# Nanobody design against a PAAR domain-containing protein from Massilia glaciei

Target sequence: MFEEETRRFLAESEAASAYRPVKKLHAAVTIGSRTRRGGEVVTASTGIEVLVGERRLRVACVGDLVRYPDGSESTITTGAGVAVCYRGRPIAVVGSDLANGDVITESLQASYQITRHGSEPVIAGVL

Starting nanobody: DVQLQASGGGSVQAGGSLRLSCVASQNLSTDYARGWYRQVPGSQRERVALIRGQILMYAGSVEGRFTISRDNAKNSIYLQMNNLKPEDSAVYYCRAFRYNSYWGQGTQVTVSS

Predicted structure:
Amino acid sequence: MFEEETRRFLAESEAASAYRPVKKLHAAVTIGSRTRRGGEVVTASTGIEVLVGERRLRVACVGDLVRYPDGSESTITTGAGVAVCYRGRPIAVVGSDLANGDVITESLQASYQITRHGSEPVIAGVL
Amino acid sequence: DVQLQASGGGSVQAGGSLRLSCVASQNLSTDYARGWYRQVPGSQRERVALIRGQILMYAGSVEGRFTISRDNAKNSIYLQMNNLKPEDSAVYYCRAFRYNSYWGQGTQVTVSS
Repeated sequence: MFEEETRRFLAESEAASAYRPVKKLHAAVTIGSRTRRGGEVVTASTGIEVLVGERRLRVACVGDLVRYPDGSESTITTGAGVAVCYRGRPIAVVGSDLANGDVITESLQASYQITRHGSEPVIAGVL
Repeated sequence: DVQLQASGGGSVQAGGSLRLSCVASQNLSTDYARGWYRQVPGSQRERVALIRGQILMYAGSVEGRFTISRDNAKNSIYLQMNNLKPEDSAVYYCRAFRYNSYWGQGTQVTVSS
């Protein structure tokens, strides 16, 4: 049983080994998340959801859209990088950049956090 | 040893619904990943849906049609399958996973056109 899930889980354990710096947490971004310039994430093109109370909030990725009050839109251009991808597109996180130079500043959830250890991925057993 | 018992399979026409259940023989903490896999003869077993903690994950082919849920009081997970298609026909297996994997017996789902 050395499936992809087992390897992901073991990789998380290895990333926590001695001599690695304290990891910075990046909350996964969902539909409804806010940006610095007042935008809102309006699409979420992953099959990943996070439970917040009774709500199921879908996680966004690179390529998803942000809409502004004036009706304009921008796209998410960076995410977790190689750390966590959905179908080859990085998961969007707090701190992700948009094509227009904006940045995602908030997520509606706190349970799904993506940590980085240098350039190494951190994978929960779900992924 | 954890034992998993899957049930709820059957035959339905395309567009129909089924609900699968999987009960565990003991209480599993929410840090176990639990979910559903399916297998068509001659193919590898594929992941359908997982839940761990507050995180849910679906295969792209079932996104929007299937819903995984958990009832900790009954040591159970469920898969609600709506708008079923013939390509959803398979043997469905439940899994509980942390460091080791535990699998239930399969339950057959058959969707006719």

In the starting model, CDR2 lay along a target strand, with nanobody Q54, L56 and Y58 making backbone hydrogen bonds to target L51, E49 and G47. Between them, I55 and M57 reached target Y112, V126 and L127, while framework E63 formed a salt bridge with target R58.

All structures and outcomes here were computed, and binding was never measured. Residues belong to the nanobody unless marked as the target's, and numbering is sequential along each chain rather than by an antibody scheme.

## 1. I55->W

With I55->W, the modelled interface deteriorated sharply from the starting design. I55 had rested against target Y112 and V126, whereas the mutant could not be placed reliably. The indole was probably too bulky for that space.

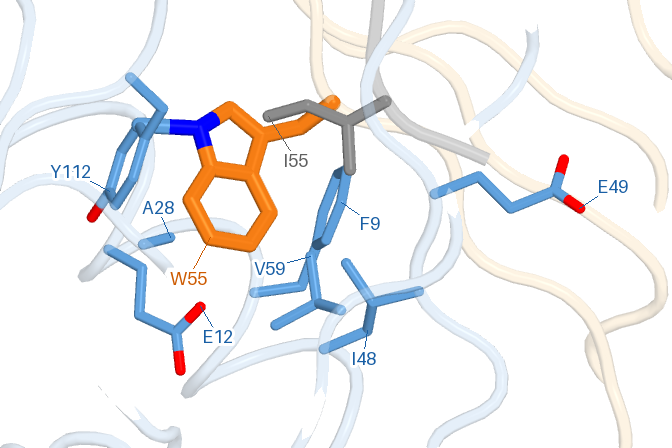
I55->W near target I48, E49 and Y112, with the old side chain gray, the new one orange and target residues blue. The close-ups each come from a single predicted structure, whose polar contacts are dashed; the description keeps to bonds found in a majority of the models.

## 2. M57->W

M57->W improved the modelled interface, and this mutant became the current lead. Methionine had touched target L127, while tryptophan lay against target I48 and Y86, suggesting that a broad ring covered this hydrophobic patch better. Elsewhere, Y37 and R45 gained contact with target F2, and Y58 with target G47.

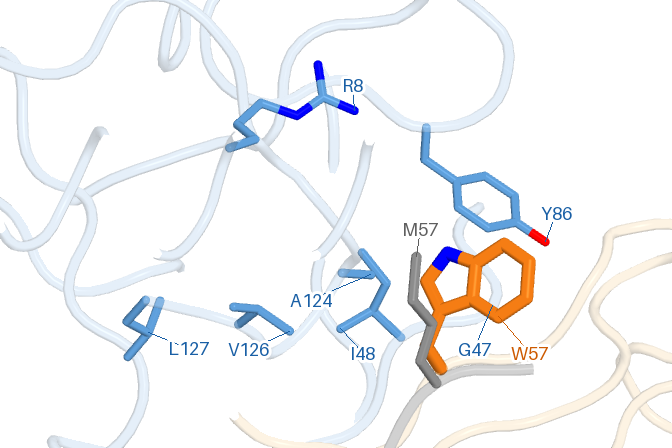
M57->W with target I48, Y86, V126 and L127.

## 3. Q54->V

The modelled interface deteriorated when Q54->V was made in the current lead. Valine kept the backbone hydrogen bond and packing with target L51 but no longer met target S111, and R45 lost target F2. The short, branched side chain apparently lacked glutamine's reach.

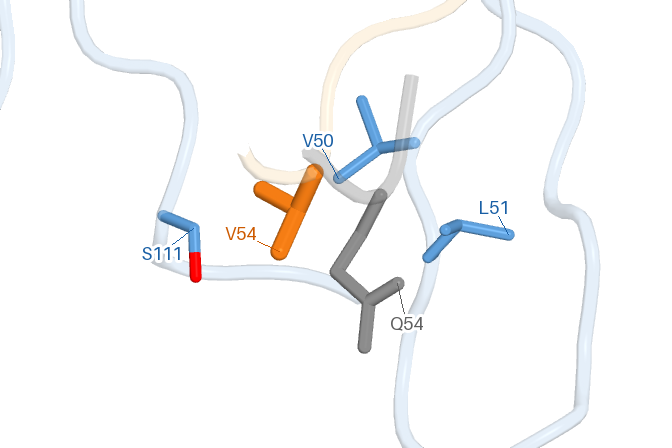
Q54->V beside target V50, L51 and S111.

## 4. R52->F

R52->F, in CDR2, left the modelled interface about level and was not kept. Arginine had only grazed target F9, while phenylalanine settled against target L10 and E14. The added contact brought no evident benefit.

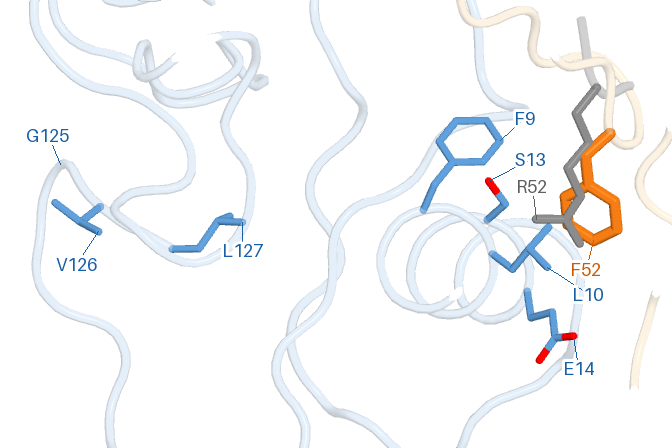
R52->F near target F9, L10 and E14.

## 5. A33->V/R98->K

The pair A33->V/R98->K made little difference to the modelled interface, so the current lead stood. In CDR1, valine reached target T6 and F9, where alanine had lacked a stable partner. In CDR3, neither arginine nor lysine at position 98 engaged the target consistently. Again, extra packing near the target's N-terminus gave no net gain.

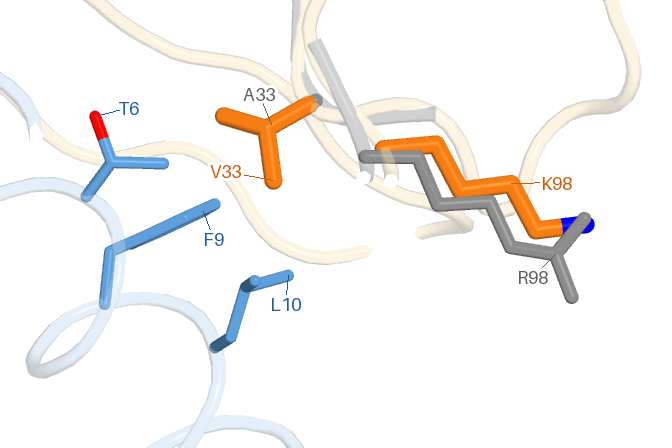
A33->V/R98->K with target T6, F9 and L10, the old binder overlaid on the new pose.

## 6. L56->I

With L56->I the modelled interface improved, and the change joined W57 in the current lead. Both isomers made the backbone hydrogen bond to target E49 and lay against target E49 and L51. The gains were nearby: the Q54 side chain bonded to the backbone of target L51, and W57 reached target L127. Beta-branched residues favor extended backbones, so isoleucine may have steadied the strand while preserving a sizeable hydrophobic surface.

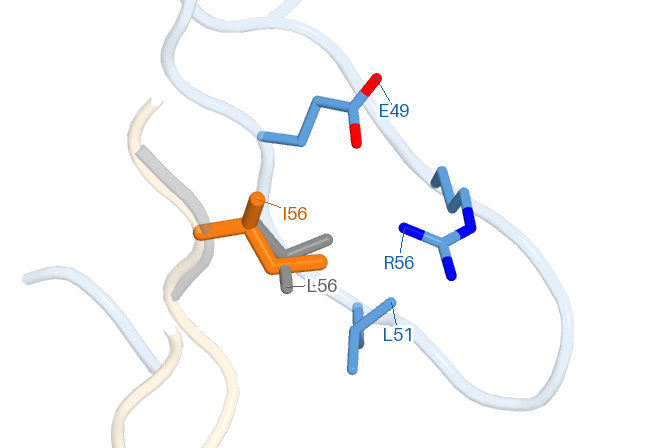
L56->I beside target E49, L51 and R56.

## 7. I56->T

I56->T caused a large deterioration in the modelled interface. Isoleucine's contacts with target E49 and L51 gave way to an uncertain placement of the nanobody. Threonine is also beta-branched, but smaller and polar, so branching alone seemed insufficient.

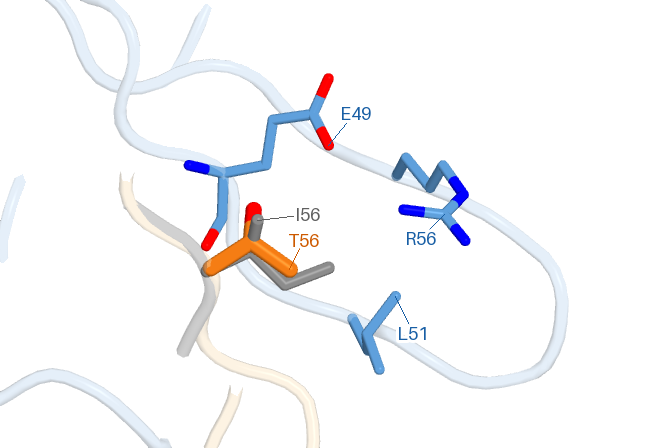
I56->T overlaid on the earlier pose, with target E49, L51 and R56.

## 8. I56->K

The modelled interface deteriorated badly with I56->K. Lysine might in principle have paired with target E49, but no dependable arrangement of the complex emerged. A flexible, charged chain was probably a poor substitute for isoleucine's compact packing across target E49 and L51.

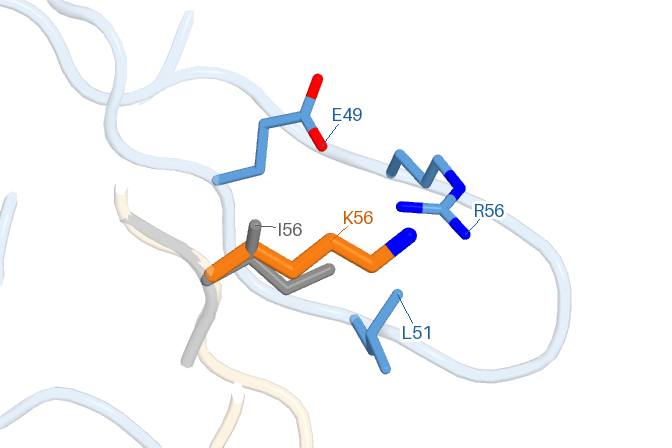
I56->K near target E49, L51 and R56, overlaid on the earlier pose.

## 9. Q54->G

After Q54->G, the modelled interface deteriorated. Glycine retained the backbone pairing with target L51, but the side-chain hydrogen bond and the packing against target L51 and S111 disappeared, and the nanobody shifted. Glutamine's side chain therefore appeared to help hold this end of the strand.

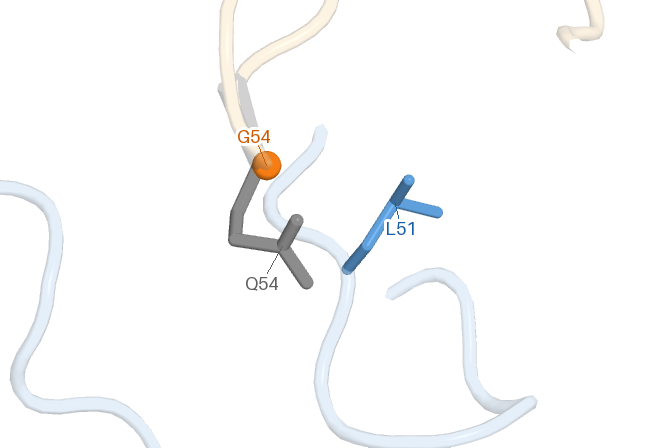
Q54->G beside target L51, the old binder overlaid on the new pose.

## 10. I56->R

I56->R made the modelled interface deteriorate severely. Where isoleucine had covered target E49 and L51, the mutant gave no trustworthy pose. As with lysine, lost hydrophobic packing was a plausible cause, perhaps compounded by repulsion from the target's own R56.

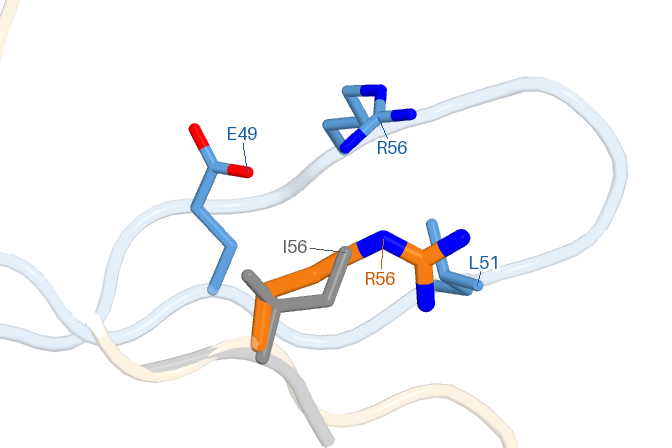
Nanobody I56->R overlaid on the earlier pose, with target E49, L51 and R56.

## 11. I55->P

I55->P brought a steep deterioration of the modelled interface. In the current lead, I55 touched target Y112 and L127, while the mutant found no convincing position. Proline restricts the backbone and lacks an amide hydrogen, so it probably distorted the paired strand.

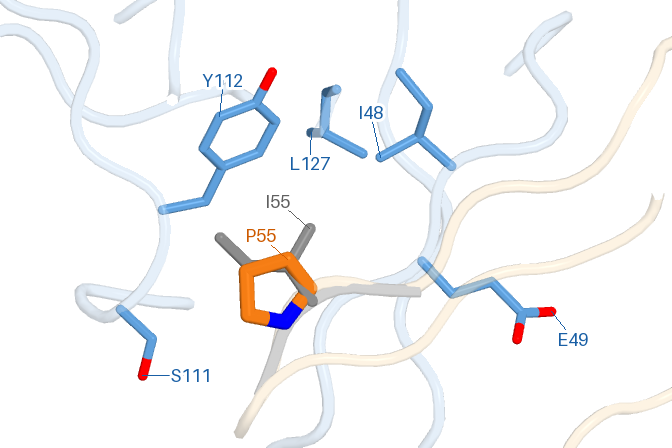
I55->P overlaid on the earlier pose, near target E49, Y112 and L127.

## 12. Q54->I

With Q54->I, the modelled interface deteriorated greatly. Isoleucine packed against target V50 and S111 and kept the backbone bond to target L51, but could not supply glutamine's side-chain hydrogen bond. The nanobody moved, and W57 lost target L127. Nonpolar packing did not seem to replace what the amide offered.

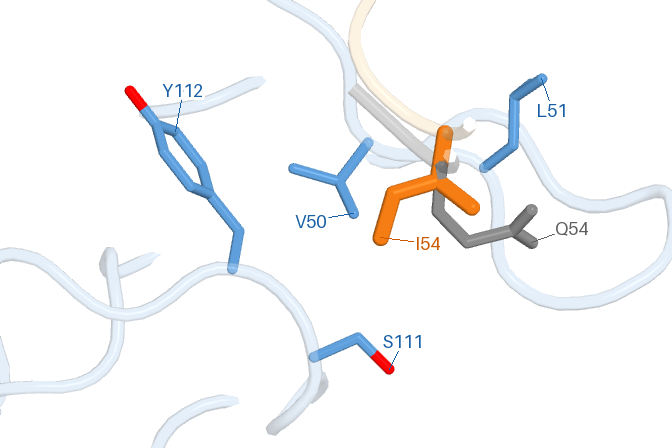
Q54->I among target V50, L51, S111 and Y112.

## 13. Q54->I/Y58->F

Combining Q54->I/Y58->F made the modelled interface deteriorate sharply. Q54 had bonded to target L51, and Y58 had engaged target G47, E49 and Y86, but the mutant's placement was too uncertain to assign contacts. Q54->I was already very damaging alone, so the effect of removing the tyrosine hydroxyl remained unknown.

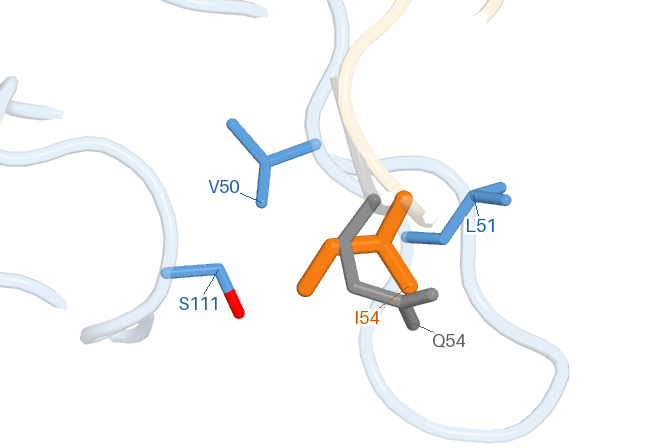
The Q54->I change overlaid on the earlier pose, with target V50, L51 and S111.

## 14. I51->V/R52->K

The modelled interface deteriorated under the CDR2 pair I51->V/R52->K. Valine lost isoleucine's marginal touch on target L51. Lysine met target S13 and formed a salt bridge with target E14, where arginine had no consistent partner. These contacts did not explain the decline, and neither change was isolated.

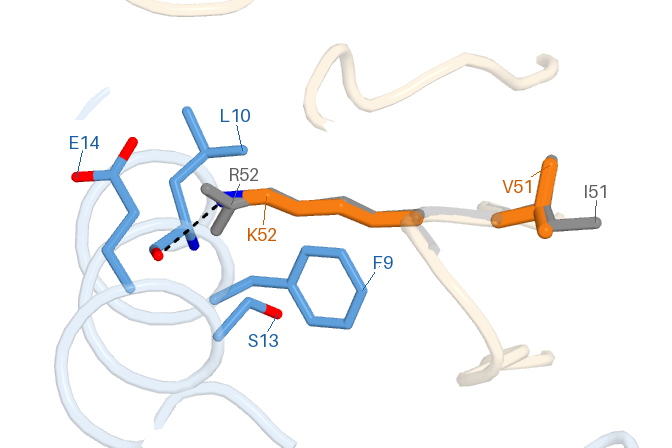
I51->V/R52->K with target S13 and E14, the old binder overlaid on the new pose.

## 15. T30->S/R52->K

T30->S/R52->K improved the modelled interface, and both changes entered the current lead. Position 30, in CDR1, made no lasting target contact before or after. Unlike the unengaged arginine, K52 hydrogen-bonded to the backbone of target V122 and lay against target I123. A hold on this C-terminal loop may have helped, but lysine had contacted a different region in mutant 14, and the credit belonged to the pair.

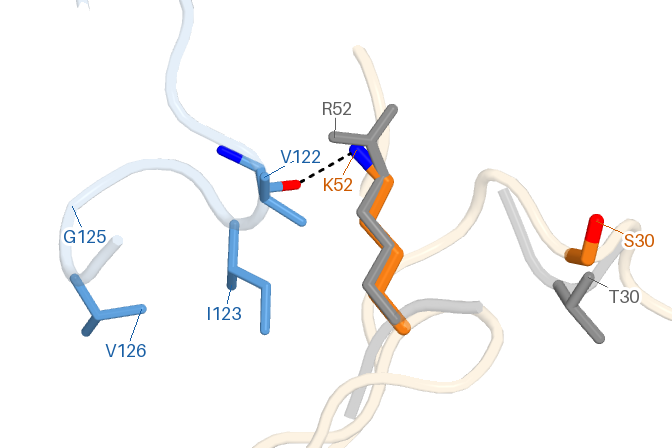
T30->S/R52->K with target V122, I123, G125 and V126.

## 16. Y32->V/A33->V

The modelled interface was essentially unchanged by Y32->V/A33->V, and these CDR1 changes were not carried forward. Neither residue at position 32 had a steady target partner. V33 turned alanine's faint contact with target I123 into fuller packing, without an overall gain for the pair.

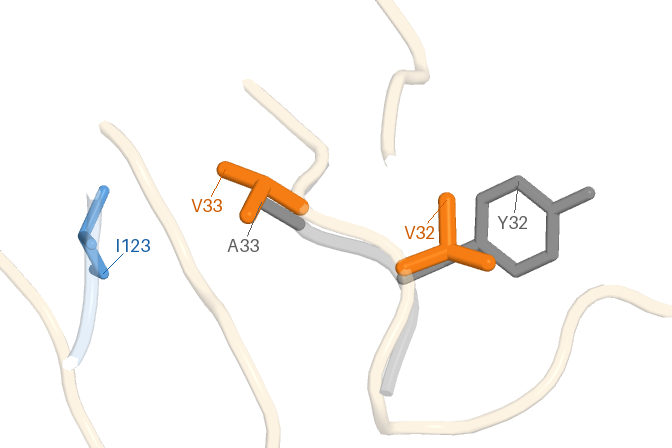
Y32->V/A33->V near target I123.

## 17. W57->M

The reversion W57->M led to a large deterioration of the modelled interface. Tryptophan had spanned target Y86, V126 and L127, whereas methionine met target F9 and I48. Both K52 and I55 also lost their contacts with target V122. Together with mutant 2, this suggested that the large ring anchored the interface and supported its neighbors' hold on the loop.

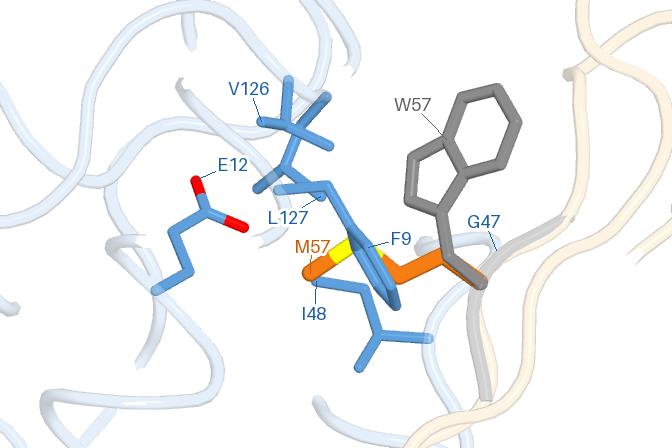
W57->M with target F9, I48, V126 and L127, the old binder overlaid on the new pose.

## 18. K52->P

With K52->P, the modelled interface deteriorated heavily. Proline kept neither of lysine's contacts with target V122 and I123, and the nanobody shifted. W57 gained target I48, but L50 lost target I123, I55 lost target V122, and Q54 lost its side-chain bond to target L51. Such widespread losses suggested that proline also disturbed the shape of CDR2.

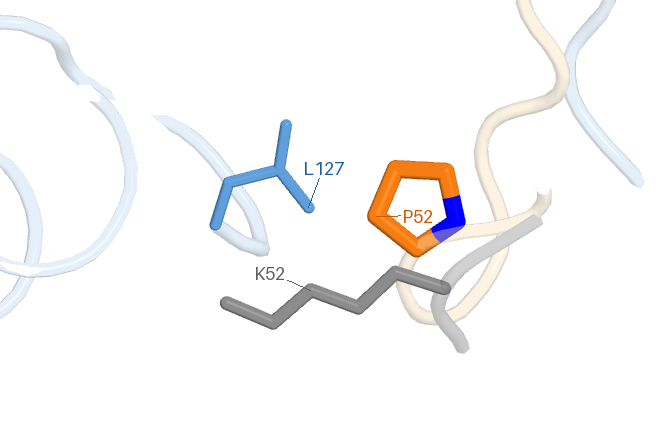
K52->P with target L127, the old binder overlaid on the new pose.

## 19. Q54->F

Q54->F produced a severe deterioration in the modelled interface. Phenylalanine preserved the backbone pairing and still touched target L51 and S111, but the side-chain hydrogen bond was gone, as was E63's packing against target R58. Like the other replacements here, it pointed to a preference for a slender, polar side chain.

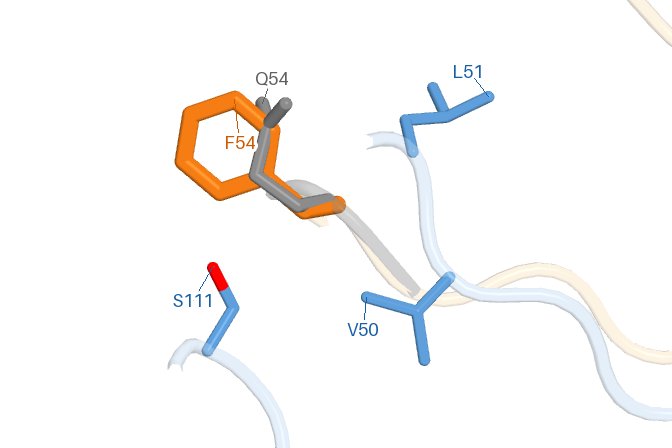
Q54->F beside target V50, L51 and S111.

## The final design and what the target wants

The best design was mutant 15, carrying T30->S/R52->K/L56->I/M57->W. Its modelled interface was greatly improved over the start and was predicted with confidence.

Final nanobody: DVQLQASGGGSVQAGGSLRLSCVASQNLSSDYARGWYRQVPGSQRERVALIKGQIIWYAGSVEGRFTISRDNAKNSIYLQMNNLKPEDSAVYYCRAFRYNSYWGQGTQVTVSS

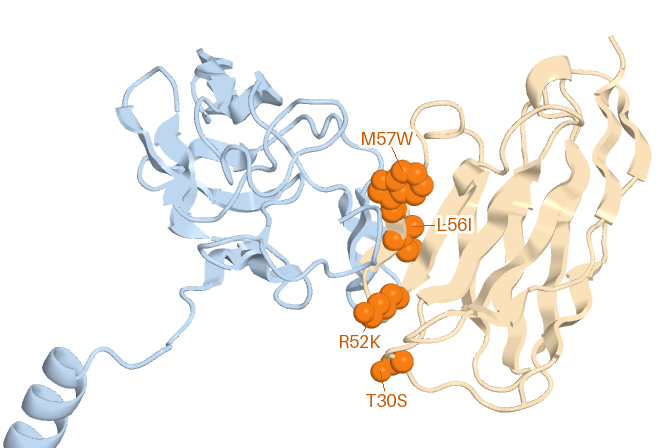
The whole final complex, with the target pale blue, the nanobody pale orange and side chains that differ from the start as orange spheres.

The predictions favored a CDR2 strand paired through positions 54, 56 and 58 with the backbone of target L51, E49 and G47. Framework residues extended the site: R47 touched target V126, G60 and I68 hydrogen-bonded to target Y86 and R56, and E63 formed a salt bridge with target R58.

Along that strand, the predictions favored glutamine at 54 for packing and an extra hydrogen bond, isoleucine at 55 against target Y112 and V122, hydrophobic, beta-branched isoleucine at 56, and tryptophan at 57 across target Y86, V126 and L127. Lysine at 52, reaching the target's C-terminal loop, was favored in company with S30.

They disfavored proline at 52 or 55, tryptophan at 55, glycine or hydrophobic residues at 54, threonine or positive charge at 56, and methionine at 57. Extra hydrophobic contact from valine at 33 or phenylalanine at 52 came with no predicted advantage.